A nanobody against a RidA family protein from Listeria booriae

This site poses a problem of mixed chemistry. Its helices and neighboring loops set greasy side chains among acids and small polar groups, so a binder has to cover nonpolar surface without stranding groups that need water or a hydrogen-bond partner. All structures and binding effects described here come from computation, not experiment.

The target, a Listeria booriae RidA family protein: MKKSRNPKNIHPPLANYVHQIEINNPMKVLILSGQIGMNQEQVIPNDSVEQWEIALANIKANIEAANLEVADITKMTFYVVEPIESSIRGSILDNFFAGHKPCMTYLQIKALANPALKVEIDVEIYK

The starting nanobody (VHH): DVQLQASGGGSVQAGGSLRLSCVASQNLDPNIILGWYRQVPGSQRERVALISDDYTASAGSVEGRFTISRDNAKNSIYLQMNNLKPEDSAVYYCRAIKPENYWGQGTQVTVSS

Predicted structure:
Amino acid sequence: MKKSRNPKNIHPPLANYVHQIEINNPMKVLILSGQIGMNQEQVIPNDSVEQWEIALANIKANIEAANLEVADITKMTFYVVEPIESSIRGSILDNFFAGHKPCMTYLQIKALANPALKVEIDVEIYK
Amino acid sequence: DVQLQASGGGSVQAGGSLRLSCVASQNLDPNIILGWYRQVPGSQRERVALISDDYTASAGSVEGRFTISRDNAKNSIYLQMNNLKPEDSAVYYCRAIKPENYWGQGTQVTVSS
Repeated sequence: MKKSRNPKNIHPPLANYVHQIEINNPMKVLILSGQIGMNQEQVIPNDSVEQWEIALANIKANIEAANLEVADITKMTFYVVEPIESSIRGSILDNFFAGHKPCMTYLQIKALANPALKVEIDVEIYK
Repeated sequence: DVQLQASGGGSVQAGGSLRLSCVASQNLDPNIILGWYRQVPGSQRERVALISDDYTASAGSVEGRFTISRDNAKNSIYLQMNNLKPEDSAVYYCRAIKPENYWGQGTQVTVSS
């Protein structure tokens, strides 16, 4: 059982996420390695928005391979070297989640393992 | 797939203006992010300007000189380029920000000194 909450005695969420998701006896757990903006030909485009596009597509492909869907995502963590504008980021994520609101953590960091990478995304699913 | 076709490029002297057009092959969701990118041969494409609904963002190198706009009734976006510089010379592409990686043909902009 999954139950989302935004306790009223703390600040409201600052974006389209929830403060918490309570999970009781999950039937399935899926953990992804960090997903990056690299395509099947191992190309990393220079543009941050393109890397976000590829990373999210790679996430979706991983999830579908496990017979799950984007609406099953419980927690997403973003490690970002080169931020994109928040309105653009919001639009990208709204399109990807299509109304689903997972827990989220967003961090600006100094570097990723490959210096060409501008974003890496962790995903956890408890269903 | 949505196909996007850029047009309106050409040759202009530094300080001049051009207006690029991009037409989509089908109706676009008003919430979809659209944009202009440019590429100099031998380099990766770089983002020039993006638009989502009435929100816009431009690269720092073109800030104040280029304006992106959108006409949903015509399934089109436009790039008004003012005060052009030689470093703006490139092939310009338009695209929708979607999982599919389709770039269509671009339009050449050449700015002479």

Residues are numbered sequentially along each chain, without an antibody numbering scheme. At the outset, binder R47 forms a salt bridge with target D47, binder R95 pairs with target E50 and E53, and CDR1 and CDR2 meet the target helix spanning S87 to I92. Every mutation is in the binder, and each mutant is compared with the template, the best design so far.

1. What does I33V+S52N do in CDR1 and CDR2? Prediction: affinity increases, and the mutant becomes the template. Binder I33 touches target I88, S91 and I92, while the smaller valine keeps only I88, and binder I97 picks up I92. Binder S52 hydrogen-bonds to target S91; asparagine keeps that bond, adds bonds to the side chain and backbone of S87, and rests against I88. Its amide seems well suited to these serines, but the two mutations cannot be credited separately.

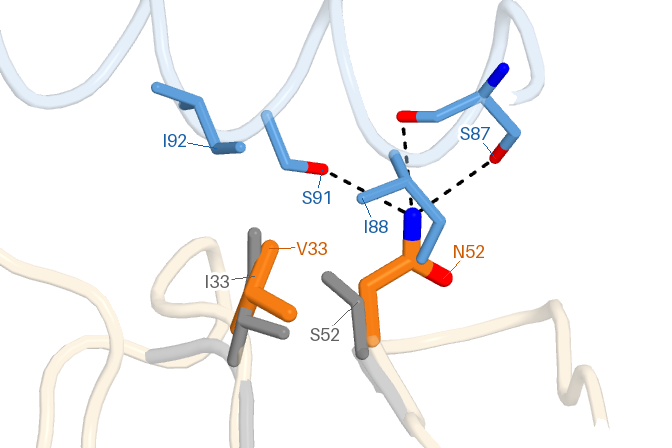
I33V+S52N beside target S87, I88, S91 and I92, with old side chains gray, new ones orange and target residues blue. Here and below, any dashes link polar atoms that lie close in one sampled model; the description keeps to bonds found in a majority of the models.

2. How does Y55V fare in CDR2? Prediction: affinity increases, and valine is carried forward. The tyrosine lies against target E85, S87 and I88, whereas valine here touches only S87. Lost contact does not explain a gain, though a large ring may be awkward to accommodate at this end of the helix.

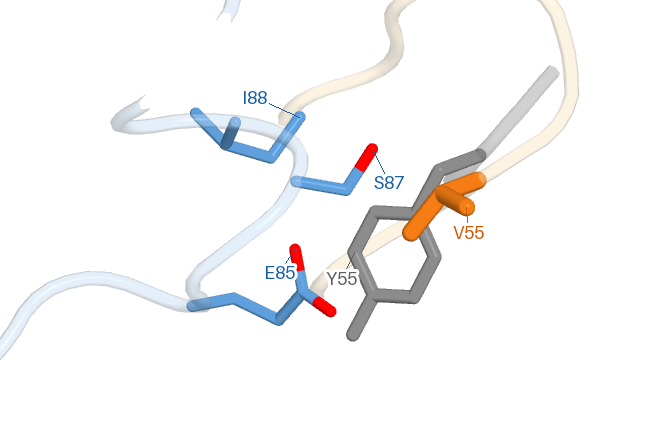
Y55V with target E85, S87 and I88.

3. What follows from P99I in CDR3? Prediction: affinity increases, so I99 joins the template. Proline contacts target L56 and A57; isoleucine contacts target A57 and F96. A longer nonpolar side chain probably reaches the phenylalanine more easily, and removing proline may also free the loop backbone.

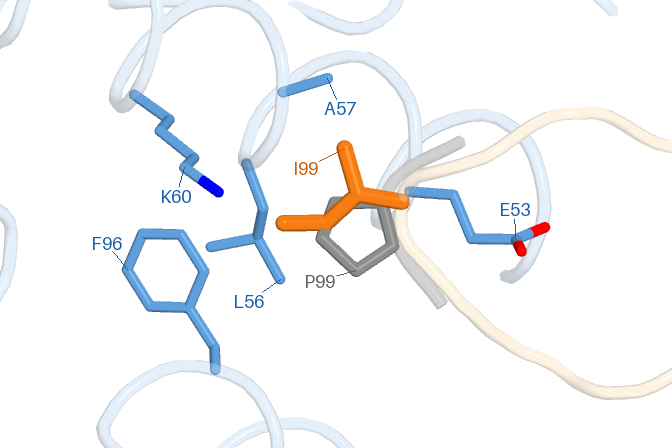
P99I among target E53, L56, A57, K60 and F96.

4. What is the effect of I97L in CDR3? Prediction: affinity decreases, and I97 stays. Both isomers touch target V49, E53 and I92, and binder L50 even gains a contact with V49. The contacts therefore leave the loss unexplained. Isoleucine branches closer to the backbone, which may fit this spot or steady the loop better.

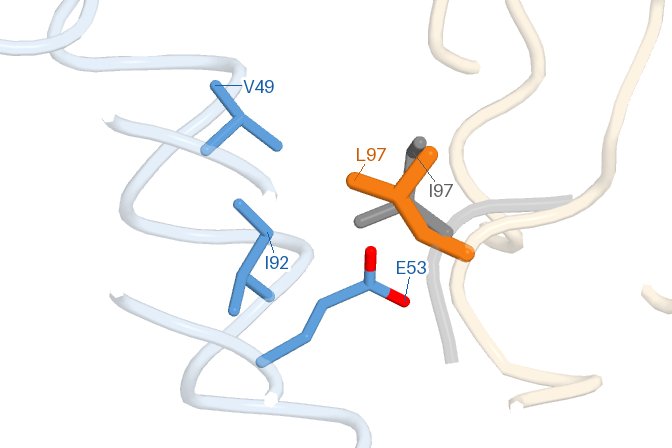
I97L with target V49, E53 and I92.

5. What happens with A57K in CDR2? Prediction: affinity is essentially unchanged, and the template keeps alanine. Binder A57 only grazes target E85 and I88, and lysine finds no lasting partner, although binder D54 gains a hydrogen bond to target S87. Placing a positive charge near an acid does not ensure a salt bridge, perhaps because both remain well hydrated.

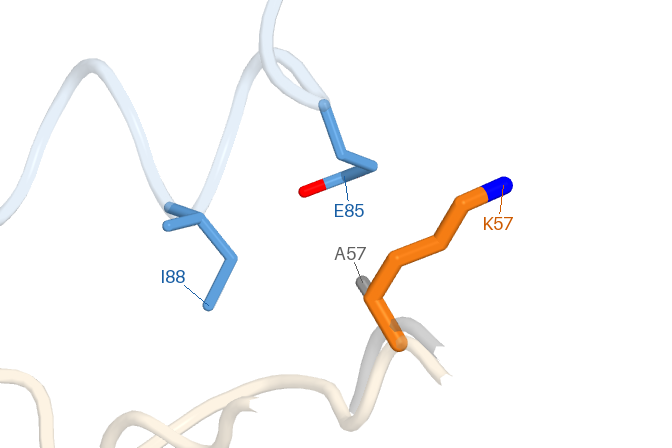
A57K near target E85 and I88.

6. How does the design respond to L50V in CDR2? Prediction: affinity decreases, so leucine is retained. Either side chain touches target I88. With the partner unchanged, one possible explanation is that the shorter valine fills the space beside that isoleucine less completely.

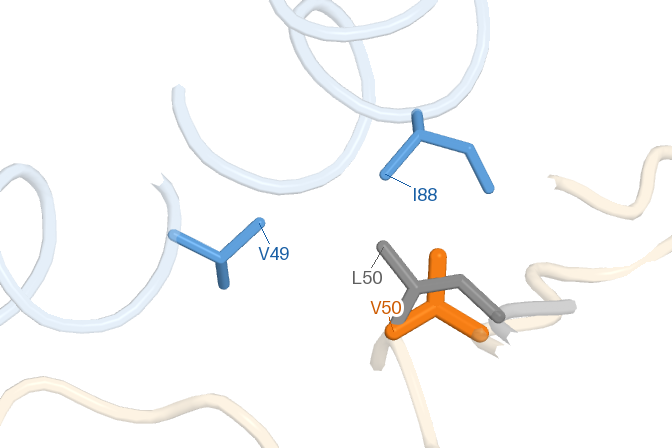
L50V beside target V49 and I88.

7. What does V33T do in CDR1? Prediction: affinity decreases sharply, and V33 stays. In the template, valine sits against target I88 and S91; with threonine, the complex can no longer be modelled with confidence. The two residues are nearly the same shape, but threonine replaces a methyl with a hydroxyl. Burying that polar group against I88 is the likely cost.

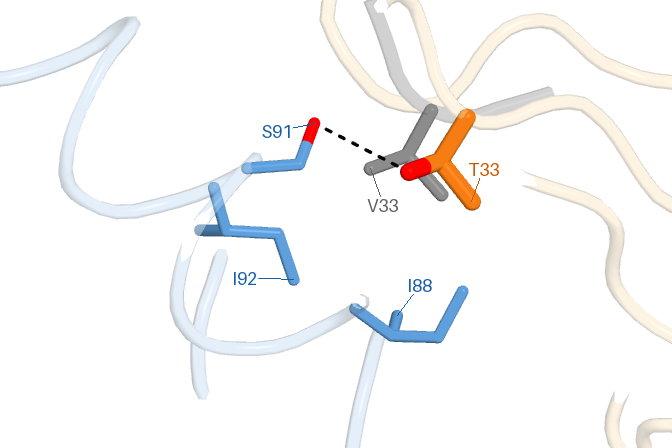
V33T with target I88, S91 and I92.

8. What comes of I99Y in CDR3? Prediction: affinity holds about level, and isoleucine remains. Tyrosine keeps the contacts with target A57 and F96, adds L56, and hydrogen-bonds to the backbone of I92 and F96, while its own backbone bonds to target E53. The extra contacts bring no clear benefit, possibly because the new bonds only replace those made with water.

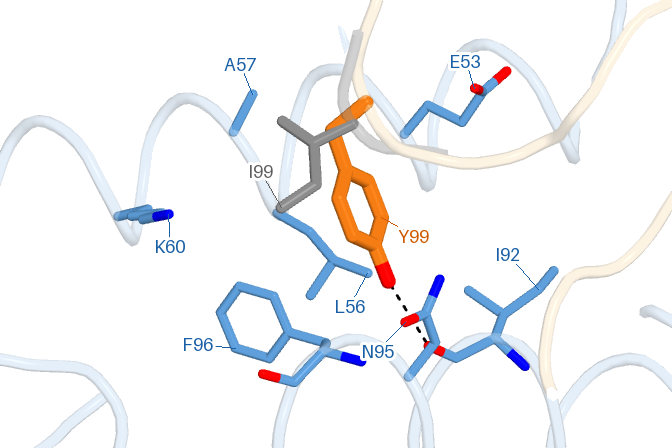
I99Y among target E53, L56, A57, I92 and F96.

9. What is the result of K98L in CDR3? Prediction: affinity increases, and the template takes L98. Lysine contributes only a backbone hydrogen bond to target E53. Leucine preserves it and lies against target E53, L56, I92, N95 and F96. Binder N31 also gains contact with target S91, while binder I99 loses target A57. The gain could come from covering this largely nonpolar patch, from removing a lysine that has no steady partner, or both.

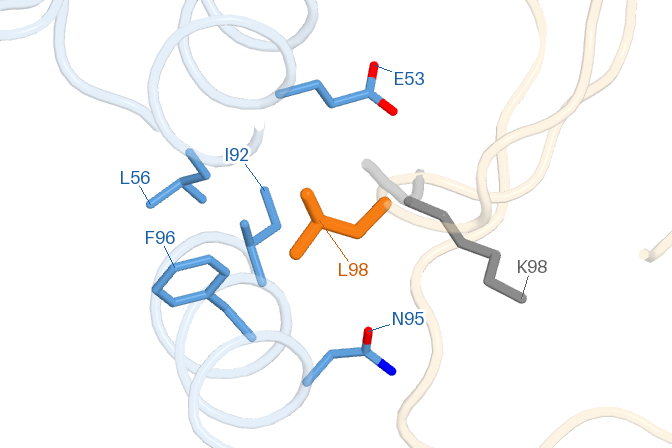
K98L with target E53, L56, I92, N95 and F96.

10. How does I51Y+N52M+D54Q+R95N fare across CDR2 and CDR3? Prediction: affinity decreases steeply, and none of the four is kept. No reliable binding arrangement emerges. In the template, binder N52 hydrogen-bonds to target S87 and S91, binder D54 bonds to S87, and binder R95 forms a salt bridge with target E53; binder I51 merely brushes target I88. Methionine cannot reproduce the amide's bonds, nor asparagine the arginine's charge. Either loss could matter, but the blame cannot be assigned.

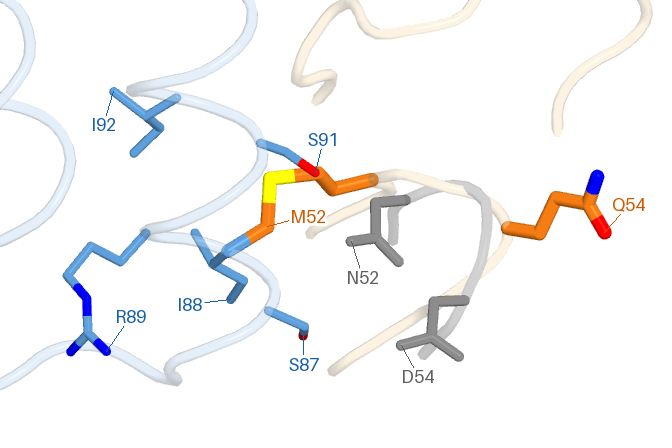
N52M and D54Q near target S87, I88, S91 and I92.

11. What does N31R+V33L do in CDR1? Prediction: affinity decreases, leaving the template as it is. Binder N31 touches and hydrogen-bonds to target S91, whereas arginine bonds to it only through the backbone. At binder position 33, leucine keeps target I88 and trades S91 for I92. Three other binder residues lose a target contact: N52 with I88, I97 with I92, and L98 with F96. The larger pair may be displacing its neighbors.

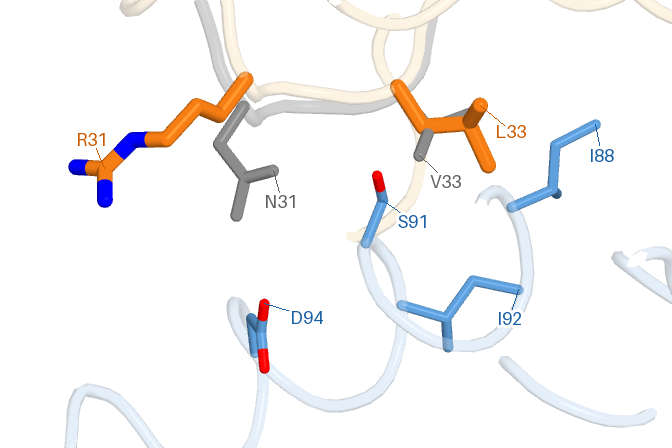
N31R+V33L with target I88, S91, I92 and D94.

12. What happens with V55Y+L98W in CDR2 and CDR3? Prediction: affinity decreases, and both are dropped. Tyrosine adds target E85 to valine's contacts with S87 and I88. Tryptophan keeps the backbone bond to target E53 but loses all of leucine's packing, and a salt bridge between binder R45 and target E50 disappears. Tyrosine is already the less favored residue in mutant 2, so the tryptophan's share of the loss is uncertain.

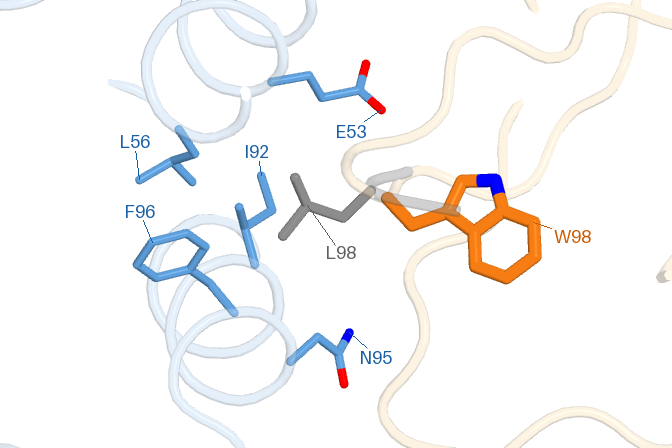
L98W beside target E53, L56, I92, N95 and F96.

13. What follows from V33F+A96P in CDR1 and CDR3? Prediction: affinity decreases greatly, and the template stands. The binder shifts on the target. Phenylalanine touches target I88 and I92 in place of I88 and S91, and proline loses alanine's faint contact with target E53. Binder N31 lets go of target S91, and binder Y37 loses its packing on target D47. New contacts, including a bond from Y37 to target E50, do not compensate. Either the bulky ring or the rigid proline could force the shift.

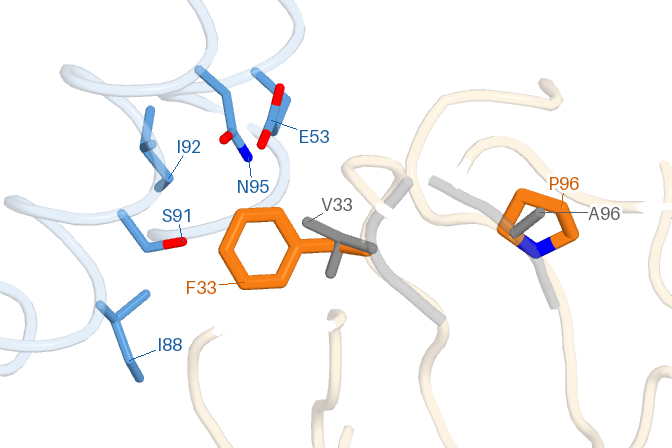
V33F+A96P with target E53, I88, S91 and I92, the old binder laid onto the new pose.

14. What is the effect of N31S+A57V+L98S+N101G, spread over all three CDRs? Prediction: affinity increases, and all four enter the template. Binder S31 holds target S91 by a backbone bond, without asparagine's packing. Binder V57 touches target E85, as alanine does, and position 101 has no steady contact before or after. Binder S98 keeps the backbone bond to target E53 but gives up leucine's packing, while neighboring I99 gains target L56, A57 and K60. The binder R45 salt bridge with target E50 is lost. A smaller residue at 98 may let I99 settle closer, though no single mutation is isolated.

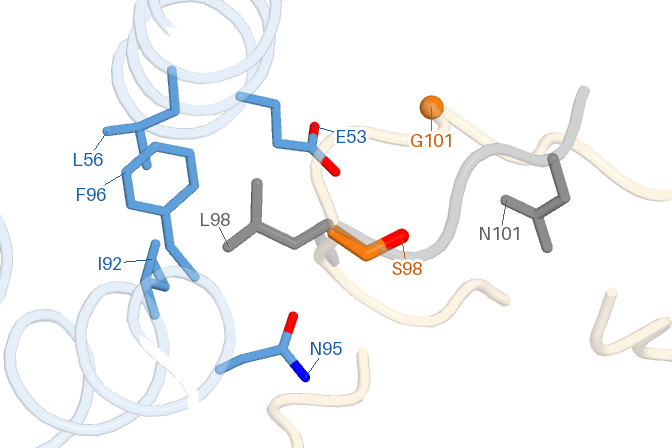
L98S and N101G with target E53, L56, I92, N95 and F96.

15. How does I51V fare in CDR2? Prediction: affinity stays about the same, and I51 is kept. Both side chains make only glancing contact with target I88, so removing one carbon presumably changes little at the interface.

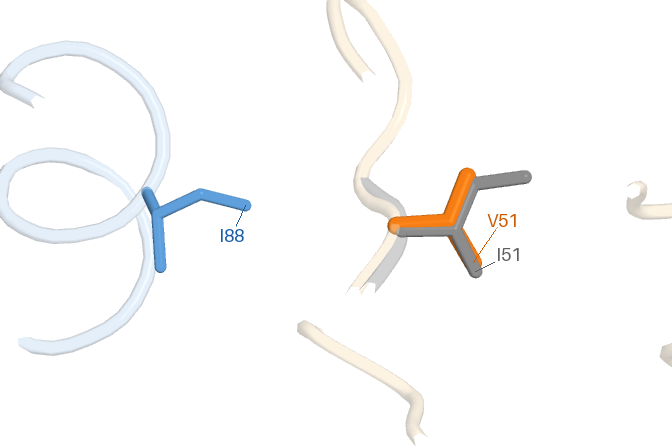
I51V near target I88.

16. What comes of I97M in CDR3? Prediction: affinity decreases, so isoleucine stays. Methionine retains target V49 and E53 but loses I92, and binder V33 loses target S91. Together with mutant 4, this suggests that the position depends on isoleucine's particular shape as well as its nonpolar character.

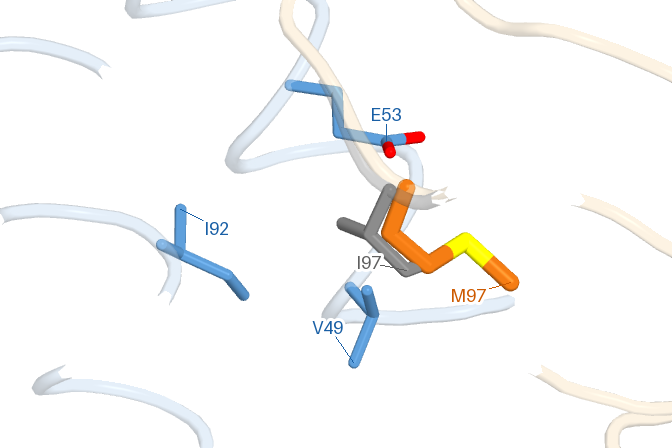
I97M with target V49, E53 and I92.

17. What does I51F+S98Y do in CDR2 and CDR3? Prediction: affinity decreases markedly, and neither is adopted. Binder position 51 still only skims target I88, and position 98 still makes just its backbone bond to target E53. The contacts do not account for so large a loss. One or both rings may strain the binder's own loops.

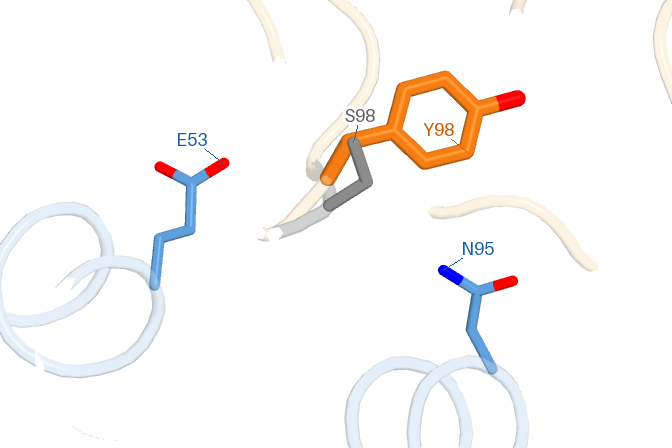
S98Y beside target E53 and N95.

18. What is the result of N52L+I99V in CDR2 and CDR3? Prediction: affinity decreases by a wide margin, and the template is unchanged. Leucine touches target S87, I88 and S91 but makes none of asparagine's hydrogen bonds. Valine keeps target L56 and A57 while losing K60 and F96. Binder D54 also loses its bond to target S87, binder V33 its contact with S91, and binder Q44 its packing on target N46. Both the polar network and the nonpolar patch suffer, so either mutation may be responsible.

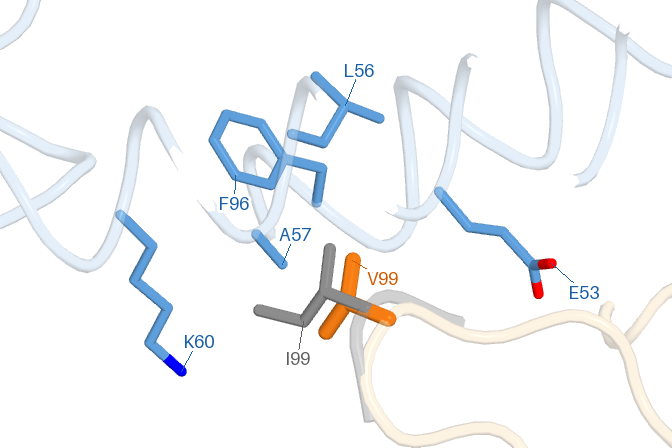
I99V among target E53, L56, A57, K60 and F96.

The best design overall is mutant 14, which differs from the start by N31S+I33V+S52N+Y55V+A57V+K98S+P99I+N101G. Its interface is modelled with confidence, and its predicted affinity is far higher than that of the starting nanobody.

Its sequence: DVQLQASGGGSVQAGGSLRLSCVASQNLDPSIVLGWYRQVPGSQRERVALINDDVTVSAGSVEGRFTISRDNAKNSIYLQMNNLKPEDSAVYYCRAISIEGYWGQGTQVTVSS

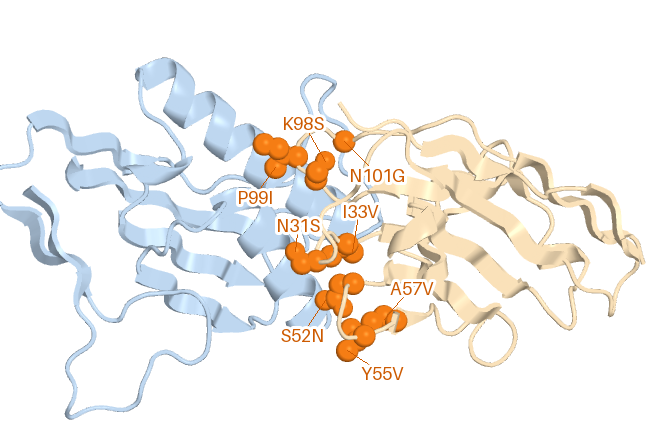
The whole final complex, with the target pale blue, the binder pale orange and side chains that differ from the start shown as orange spheres.

What does this target want from a binder? The predictions favor closely fitted aliphatic side chains on its nonpolar surface: binder V33 and L50 against target I88, binder I97 against target V49 and I92, and binder I99 across target L56, A57, K60 and F96. Tyrosine does about as well at 99, and valine is preferred to tyrosine at 55.

The favored designs also give the target's polar groups partners. Binder N52 and D54 bond to target S87, and N52 and the backbone of S31 bond to target S91. Target E53 takes a salt bridge from binder R95 and a backbone bond from position 98, where leucine and serine both appear in improved designs. In the framework, binder Y37 and R47 hold target D47, Q44 meets target P45 and N46, and W103 rests on target E50, although these framework positions are never varied.

The predictions most clearly disfavor threonine at binder position 33, shortening L50 to valine, and replacing I97 with leucine or methionine. Larger residues at 33, aromatic rings at 51 or 98, and nonpolar replacements for N52 also warrant caution, though the evidence against them comes only from combined mutations.